# Mutating a nanobody against a PucR helix-turn-helix domain

A tryptophan stood out among the aliphatic side chains of a largely helical site on the target, a PucR C-terminal helix-turn-helix domain-containing protein from Actinomycetes. All structures and outcomes here came from computed predictions rather than measurements.

Target sequence: MAAQDERRDAQLLATLRAWLGSGFSVAQTAKALTVHVNTVGQRLARIEKLTARDLRLANTRLDLQLALHVWDILQVQTP

Starting nanobody sequence: DVQLVESGGGLVQPGGSLRLSCAASESLSSIFLMAWYRQGPGEQRELVAVILSSGSTKYADSVKGRFTISRDNAKNMVYLLMSNLRPEDTAVYYCNRTPLGPWGQGTQVTVSS

Here is the predicted structure of the unmutated complex.
Amino acid sequence: MAAQDERRDAQLLATLRAWLGSGFSVAQTAKALTVHVNTVGQRLARIEKLTARDLRLANTRLDLQLALHVWDILQVQTP
Amino acid sequence: DVQLVESGGGLVQPGGSLRLSCAASESLSSIFLMAWYRQGPGEQRELVAVILSSGSTKYADSVKGRFTISRDNAKNMVYLLMSNLRPEDTAVYYCNRTPLGPWGQGTQVTVSS
């Protein structure tokens, strides 16, 4: 259960990181991750559902950038 | 602005345990990340543990294997279970969703023989 959530979280986080870093471009995110644009859209929609936040809003984008910064401070936790 | 209140600190002997609580004024389901920080005497505030809305966690190396961060969305609570406490864990502990504040009063943990 925790391992499955970690894998899904890693994919969501990689997508979020690439999307924020590309200036909110689904196309550039899909290219960077070598996935289809529909996959990026589905993952971004999942993030909207998990946070109950609209990713089009500047405050939401800023909050997510800060959250990723905090998450990245700590080293990856692998068994 | 989410209001966060820390509690559960106290004086404990080395090797002891404490559970800290962080009460949020808003639904935790809308907060992507929550974290615990600490600031020891004469030290800068440091990140201790983080938890995502999904339940995934990370820990600072200094506490890994001894501390467990958890969340209870129904109660709007985030917890830090601290085990095998050491004198160097002595600090004021804070919860927050950002490294920028605002910071609450924190809760003092003192580990002393």
């Amino acid at each position: 259960m925790a391992a499955q959530d970690e894998r899904r979280d890693a994919q969501l986080l990689a997508t979020l990181r690439a999307w924020l870093g590309s200036g909110f471009s689904v196309a550039q995110t899909a290219k960077a991750l070598t996935v289809h644009v529909n996959t990026v859209g589905q993952r971004l929609a999942r993030i909207e559902k998990l946070t109950a936040r609209d990713l089009r809003l500047a405050n939401t984008r800023l909050d997510l950038q800060l959250a990723l910064h905090v998450w990245d401070i700590l080293q990856v936790q692998t068994p | 602005d989410v209001q966060l209140v820390e509690s559960g600190g106290g004086l404990v002997q080395p090797g002891g345990s404490l559970r800290l609580s962080c009460a949020a004024s808003e639904s935790l389901s809308s907060i992507f990340l929550m974290a615990w920080y600490r600031q020891g005497p004469g030290e800068q505030r440091e990140l201790v543990a983080v938890i995502l809305s999904s339940g995934s966690t990370k820990y600072a190396d200094s506490v890994k294997g001894r501390f467990t961060i958890s969340r209870d969305n129904a109660k709007n609570m985030v917890y830090l279970l601290m085990s095998n406490l050491r004198p160097e864990d002595t600090a004021v502990y804070y919860c927050n969703r950002t490294p920028l504040g605002p910071w609450g009063q924190g809760t003092q943990v003192t580990v002393s023989s």

Numbering ran sequentially along each chain, not by an antibody scheme. Initially, binder L33, V50, L52 and K58 surrounded that tryptophan, target W71, while binder F32 occupied a neighboring hydrophobic patch and framework L47 covered target V70, I73 and L74. Each trial mutated the baseline, the best binder so far, and was compared with it.

## Trial 1

The net result of F32->V/L52->I/S56->I was much poorer predicted binding. F32 had nestled among target L13, L16, T51, L64 and A67, L52 had met target L13 and W71, and S56 had hydrogen-bonded to target D9. The variant could not be placed reliably. Losing the ring or the hydroxyl may have mattered, but no mutation was isolated.

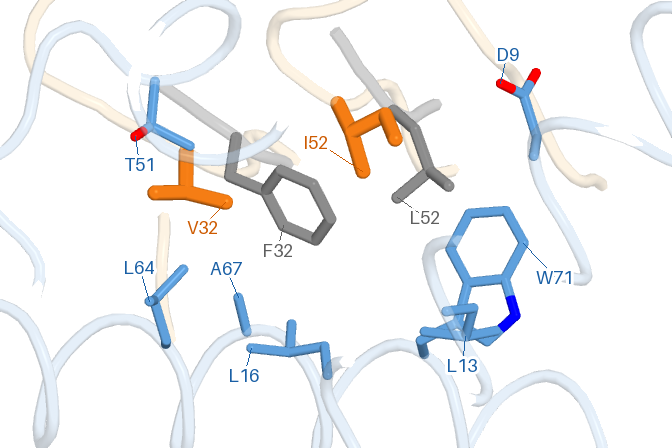
F32->V and L52->I near target L13, L64 and W71, with old side chains gray, new ones orange and target residues blue. Each close-up shows one of several predicted models, with close polar atoms joined by dashes; the text counts only contacts that most of the models share.

## Trial 2

Predicted binding strength for the L33->T variant was lower than for the baseline. In CDR1, L33 had rested against target A67, V70 and W71, and the variant's binding geometry was uncertain. Shorter, more polar threonine probably covered this nonpolar helix face less well.

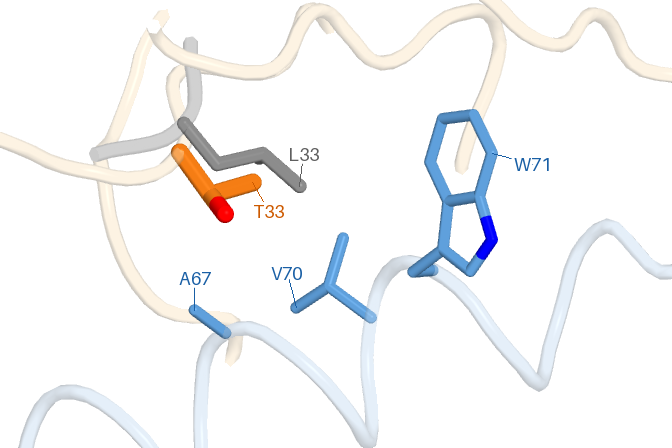
L33->T beside target A67, V70 and W71.

## Trial 3

Once S30->R/F32->G was made, the modelled interaction was severely undermined. S30 had only grazed target T51 and R53, whereas F32 had filled the patch around target L13 and L64. No dependable pose emerged. Removing the aromatic side chain was the likelier cause, although the arginine could have contributed.

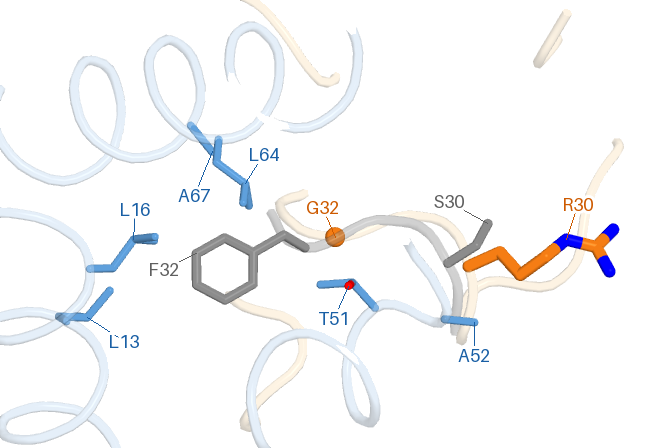
F32->G and S30->R laid onto the earlier pose, near target L13, T51, A52 and L64.

## Trial 4

With S29->R/S30->F, the nanobody was predicted to bind more readily, and both CDR1 mutations were carried forward. R29, like the serine before it, only skimmed the surface around target L50 and T51. F30 replaced a marginal contact with packing against target loop residues A52 and R53, and its backbone hydrogen-bonded to R53. Elsewhere, binder S54 reached target L50, while binder K58 and Y59 lost target Q77. The new grip on the loop plausibly explained the gain, though F30 was not tested alone.

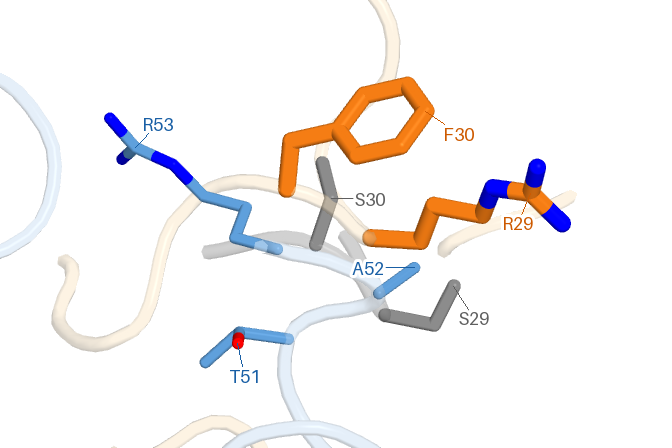
S30->F and S29->R beside target T51, A52 and R53.

## Trial 5

As a result of L52->D/K58->I, predicted affinity decreased sharply. Both CDR2 residues had flanked target W71, with K58 also bonding to its backbone and lying along target L74 and Q75. The variant lacked a trustworthy pose. A carboxylate likely suited the nonpolar surface poorly, and isoleucine's side chain could not donate lysine's hydrogen bond.

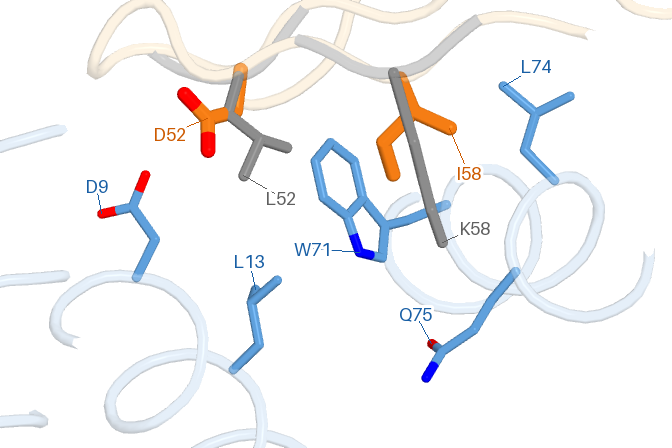
K58->I and L52->D laid onto the earlier pose, near target L13, W71 and L74.

## Trial 6

The outcome of F30->I/T57->W/K58->A was far poorer predicted binding. F30 had engaged target A52 and R53, T57 had brushed target W71, and K58 had held the stretch from target W71 to Q75. With no reliable model of the complex, lost contacts at binder positions 30 and 58 could not be distinguished from possible crowding at 57.

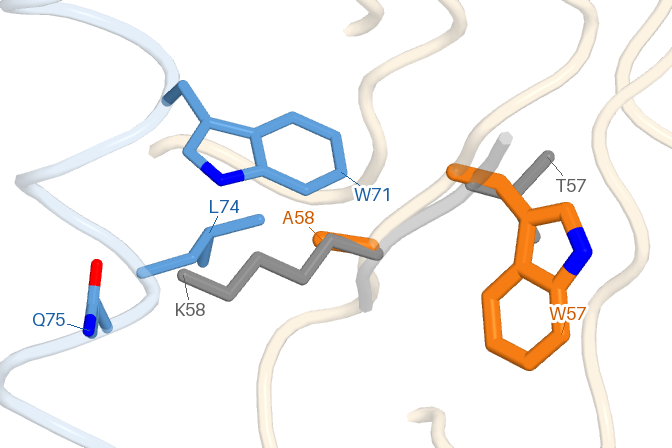
K58->A and T57->W laid onto the earlier pose, near target W71, L74 and Q75.

## Trial 7

Computed binding strength for K58->V/T98->K fell far below the baseline. Valine lacked the reach and amine that K58 had used at target W71, while lysine brought a charge to a CDR3 position bordering target L66 and V70. Either could have been costly, but the new contacts remained unresolved.

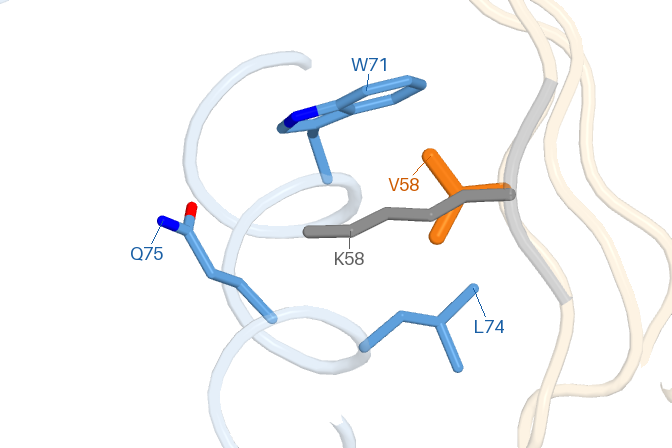
K58->V laid onto the earlier pose, near target W71, L74 and Q75.

## Trial 8

Once F32->M was made, the predicted interaction was greatly weakened. The phenyl ring had sat against target L13, T51 and L64, and the variant found no convincing placement. Because methionine is also nonpolar, this single mutation suggested that the patch needed the ring's flat, rigid shape as well as its hydrophobicity.

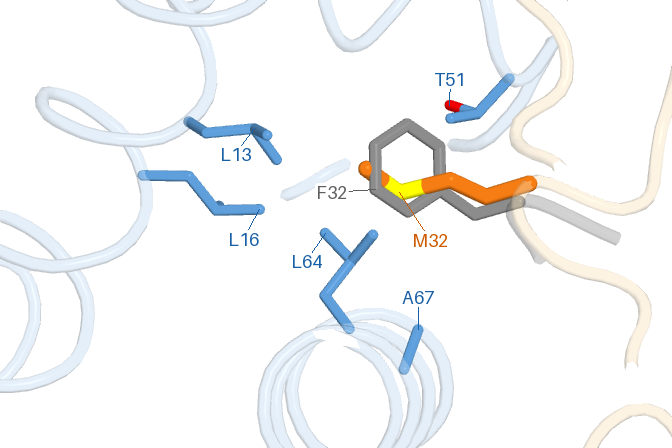
F32->M among target L13, L16, T51, L64 and A67.

## Trial 9

Carrying P99->D, the nanobody was predicted to bind much more readily, and this variant became the baseline. In CDR3, D99 kept proline's contact with target V70 and added a hydrogen bond to target H69, while binder T98 settled against target L66. The carboxylate probably supplied a good partner for the histidine, and removing proline may also have let the loop adjust.

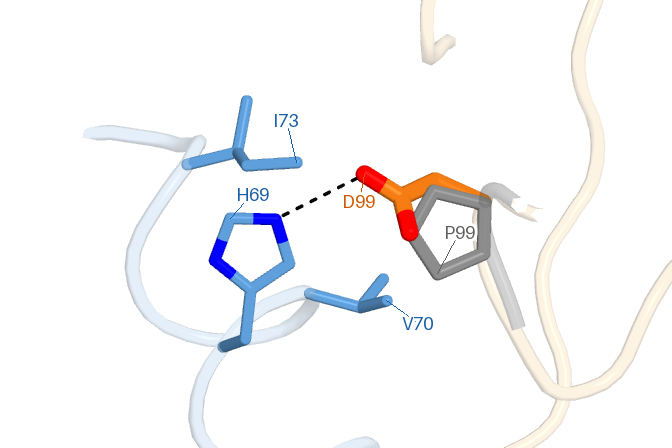
P99->D beside target H69, V70 and I73.

## Trial 10

Following R29->H/S54->H/T98->M, computed affinity dropped steeply. H29 made firmer contact with target A52, and H54 spread across target D9, L12, L13 and L50 but lacked serine's hydrogen bond to D9. M98 loosened the contact with target L66, and binder D99 lost both target H69 and V70. The added packing apparently could not offset the missing hydrogen bonds and disturbed CDR3.

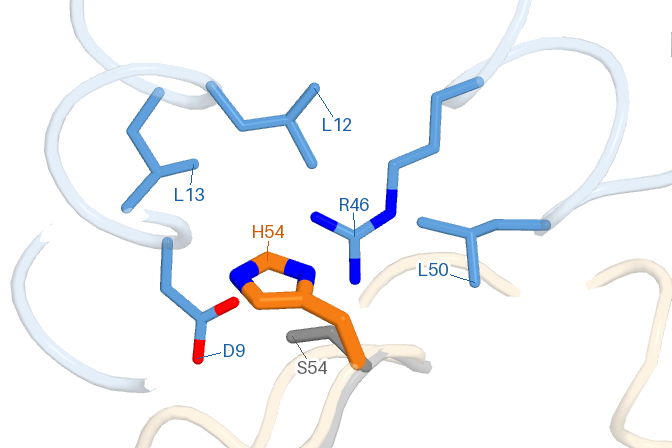
S54->H near target D9, L12, L13 and L50.

## Trial 11

Overall, R29->Q/Y59->W left predicted binding about the same, and the baseline was retained. Q29 stayed as peripheral to target L50, T51 and A52 as arginine had been. Whereas Y59 had grazed target L74, W59 packed against and hydrogen-bonded to target Q77, which binder K58 also reached. These extra contacts near the target's C-terminus brought no evident net benefit.

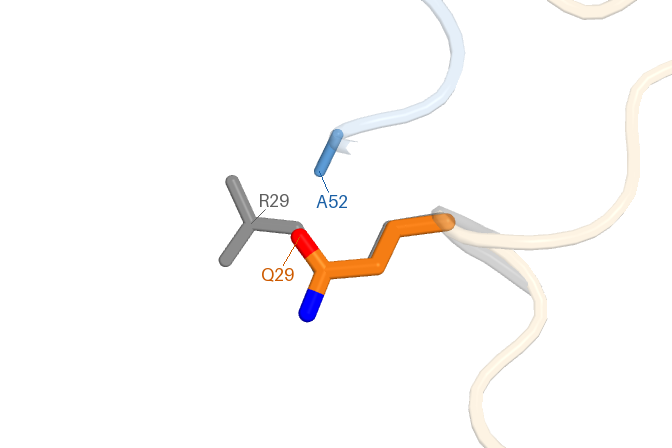
R29->Q beside target A52.

## Trial 12

Modelled binding strength for L33->P/S53->A was much lower than for the baseline. L33 had covered target A67, V70 and W71, while S53 had lightly touched target L50 and T51. The variant's pose was uncertain. Proline may have removed packing and distorted the backbone, consistent with the sensitivity of L33 in trial 2, although the alanine's share was unknown.

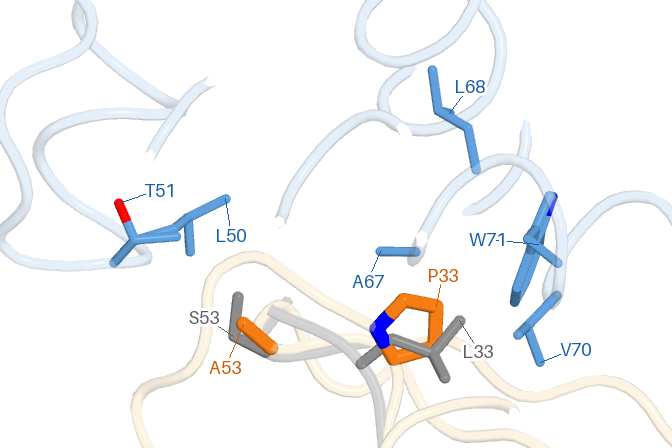
L33->P and S53->A laid onto the earlier pose, near target L50, A67, V70 and W71.

## Trial 13

With A35->D/L52->I/S56->R in place, the computed interaction was badly undermined. I52 kept leucine's contacts with target L13 and W71, and R56 exchanged serine's hydrogen bond to target D9 for a salt bridge while reaching W71. D35 pressed on target V70, which alanine had scarcely met, and binder S54 lost target L50. The contacts did not clearly explain so large a loss, though burying a charge against valine was one possibility.

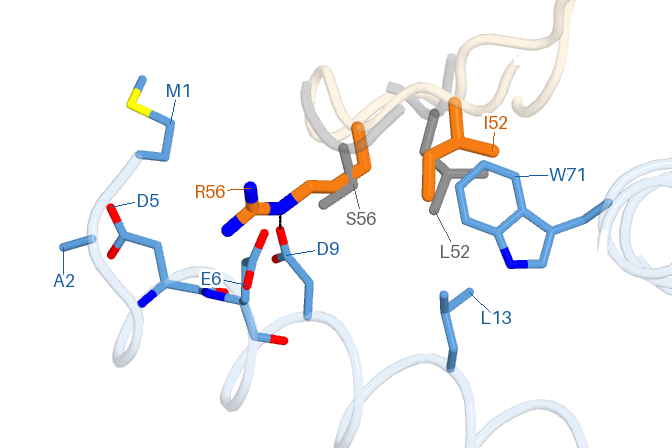
S56->R and L52->I near target D5, E6, D9, L13 and W71.

## Trial 14

Bearing F32->W/L33->Y/T98->N, the nanobody was expected to bind far less readily. The replaced residues had contacted a mostly nonpolar surface including target L13, L64, L66 and V70, and no credible pose was obtained without them. The larger aromatics may have overfilled this space, while asparagine was probably a poor partner for target L66.

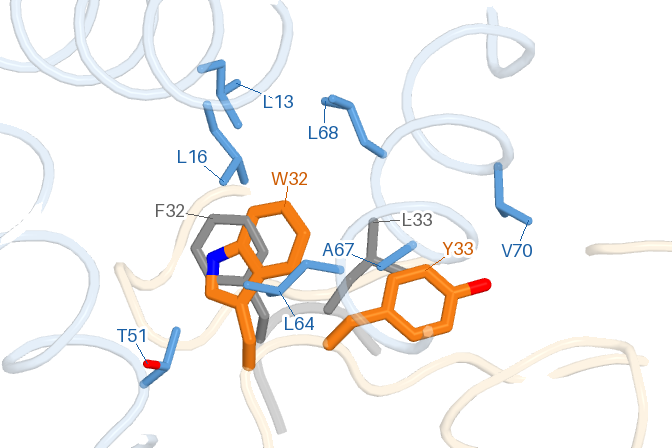
F32->W and L33->Y near target L13, L64, A67 and V70.

## Trial 15

As a result of L52->I/R97->K/G101->D, predicted affinity increased, and all three mutations were kept. I52 preserved the packing against target L13 and W71, K97 gave up arginine's salt bridge to target D63, and D101, like glycine, made no persistent contact. Binder S53 gained packing against target L50, but the contacts offered little further explanation. The result did suggest that I52 alone had not caused the losses in trials 1 and 13.

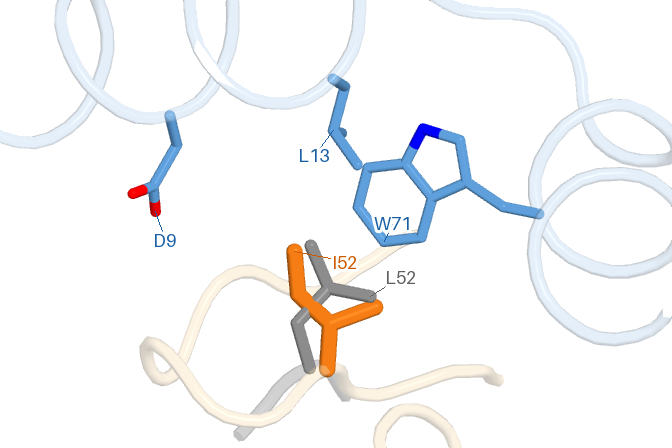
L52->I beside target D9, L13 and W71.

## Trial 16

The result of S54->V was poorer predicted binding, and the baseline stood. Valine lay against target D9 and L50 but could not reproduce serine's hydrogen bond to D9. Binder S53 lost target L50, while binder F32 and S56 gained target L16 and W71, respectively. As with histidine in trial 10, extra packing seemed a poor substitute for the small hydroxyl.

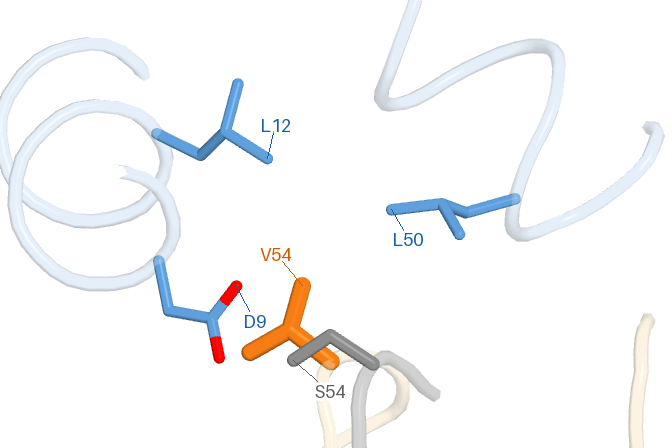
S54->V near target D9, L12 and L50.

## Final design

The best design came from trial 15. It carried S29->R/S30->F/L52->I/R97->K/P99->D/G101->D, had a confidently modelled interface, and was predicted to bind far better than the starting nanobody.

Final sequence: DVQLVESGGGLVQPGGSLRLSCAASESLRFIFLMAWYRQGPGEQRELVAVIISSGSTKYADSVKGRFTISRDNAKNMVYLLMSNLRPEDTAVYYCNKTDLDPWGQGTQVTVSS

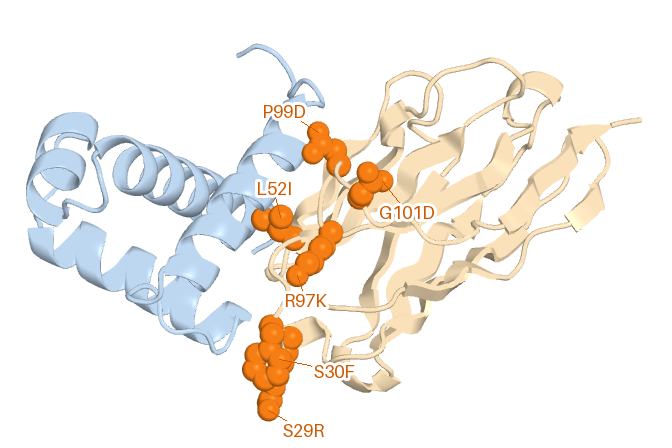
The final complex, with the target pale blue, the binder pale orange and side chains that differ from the start as orange spheres.

## What the target wanted from a binder

The predictions favored a closely fitted hydrophobic center, with binder F32 against target L13, T51 and L64, and binder L33 against target A67, V70 and W71. Aliphatic binder residues L47, V50 and I52 extended this surface, and aromatic F30 covered the target loop at A52 and R53.

Around that center, the favored design placed specific polar partners: binder D99 for target H69, the small hydroxyls of binder S54 and S56 for target D9, and the long lysine at binder position 58 for the target backbone at W71 and L74.

Single mutations argued against methionine at binder position 32, threonine at 33 and valine at 54. Less directly, combined mutations argued against replacing binder K58 or T98, shrinking or enlarging F32, and placing aspartate against the nonpolar surface at binder position 35 or 52.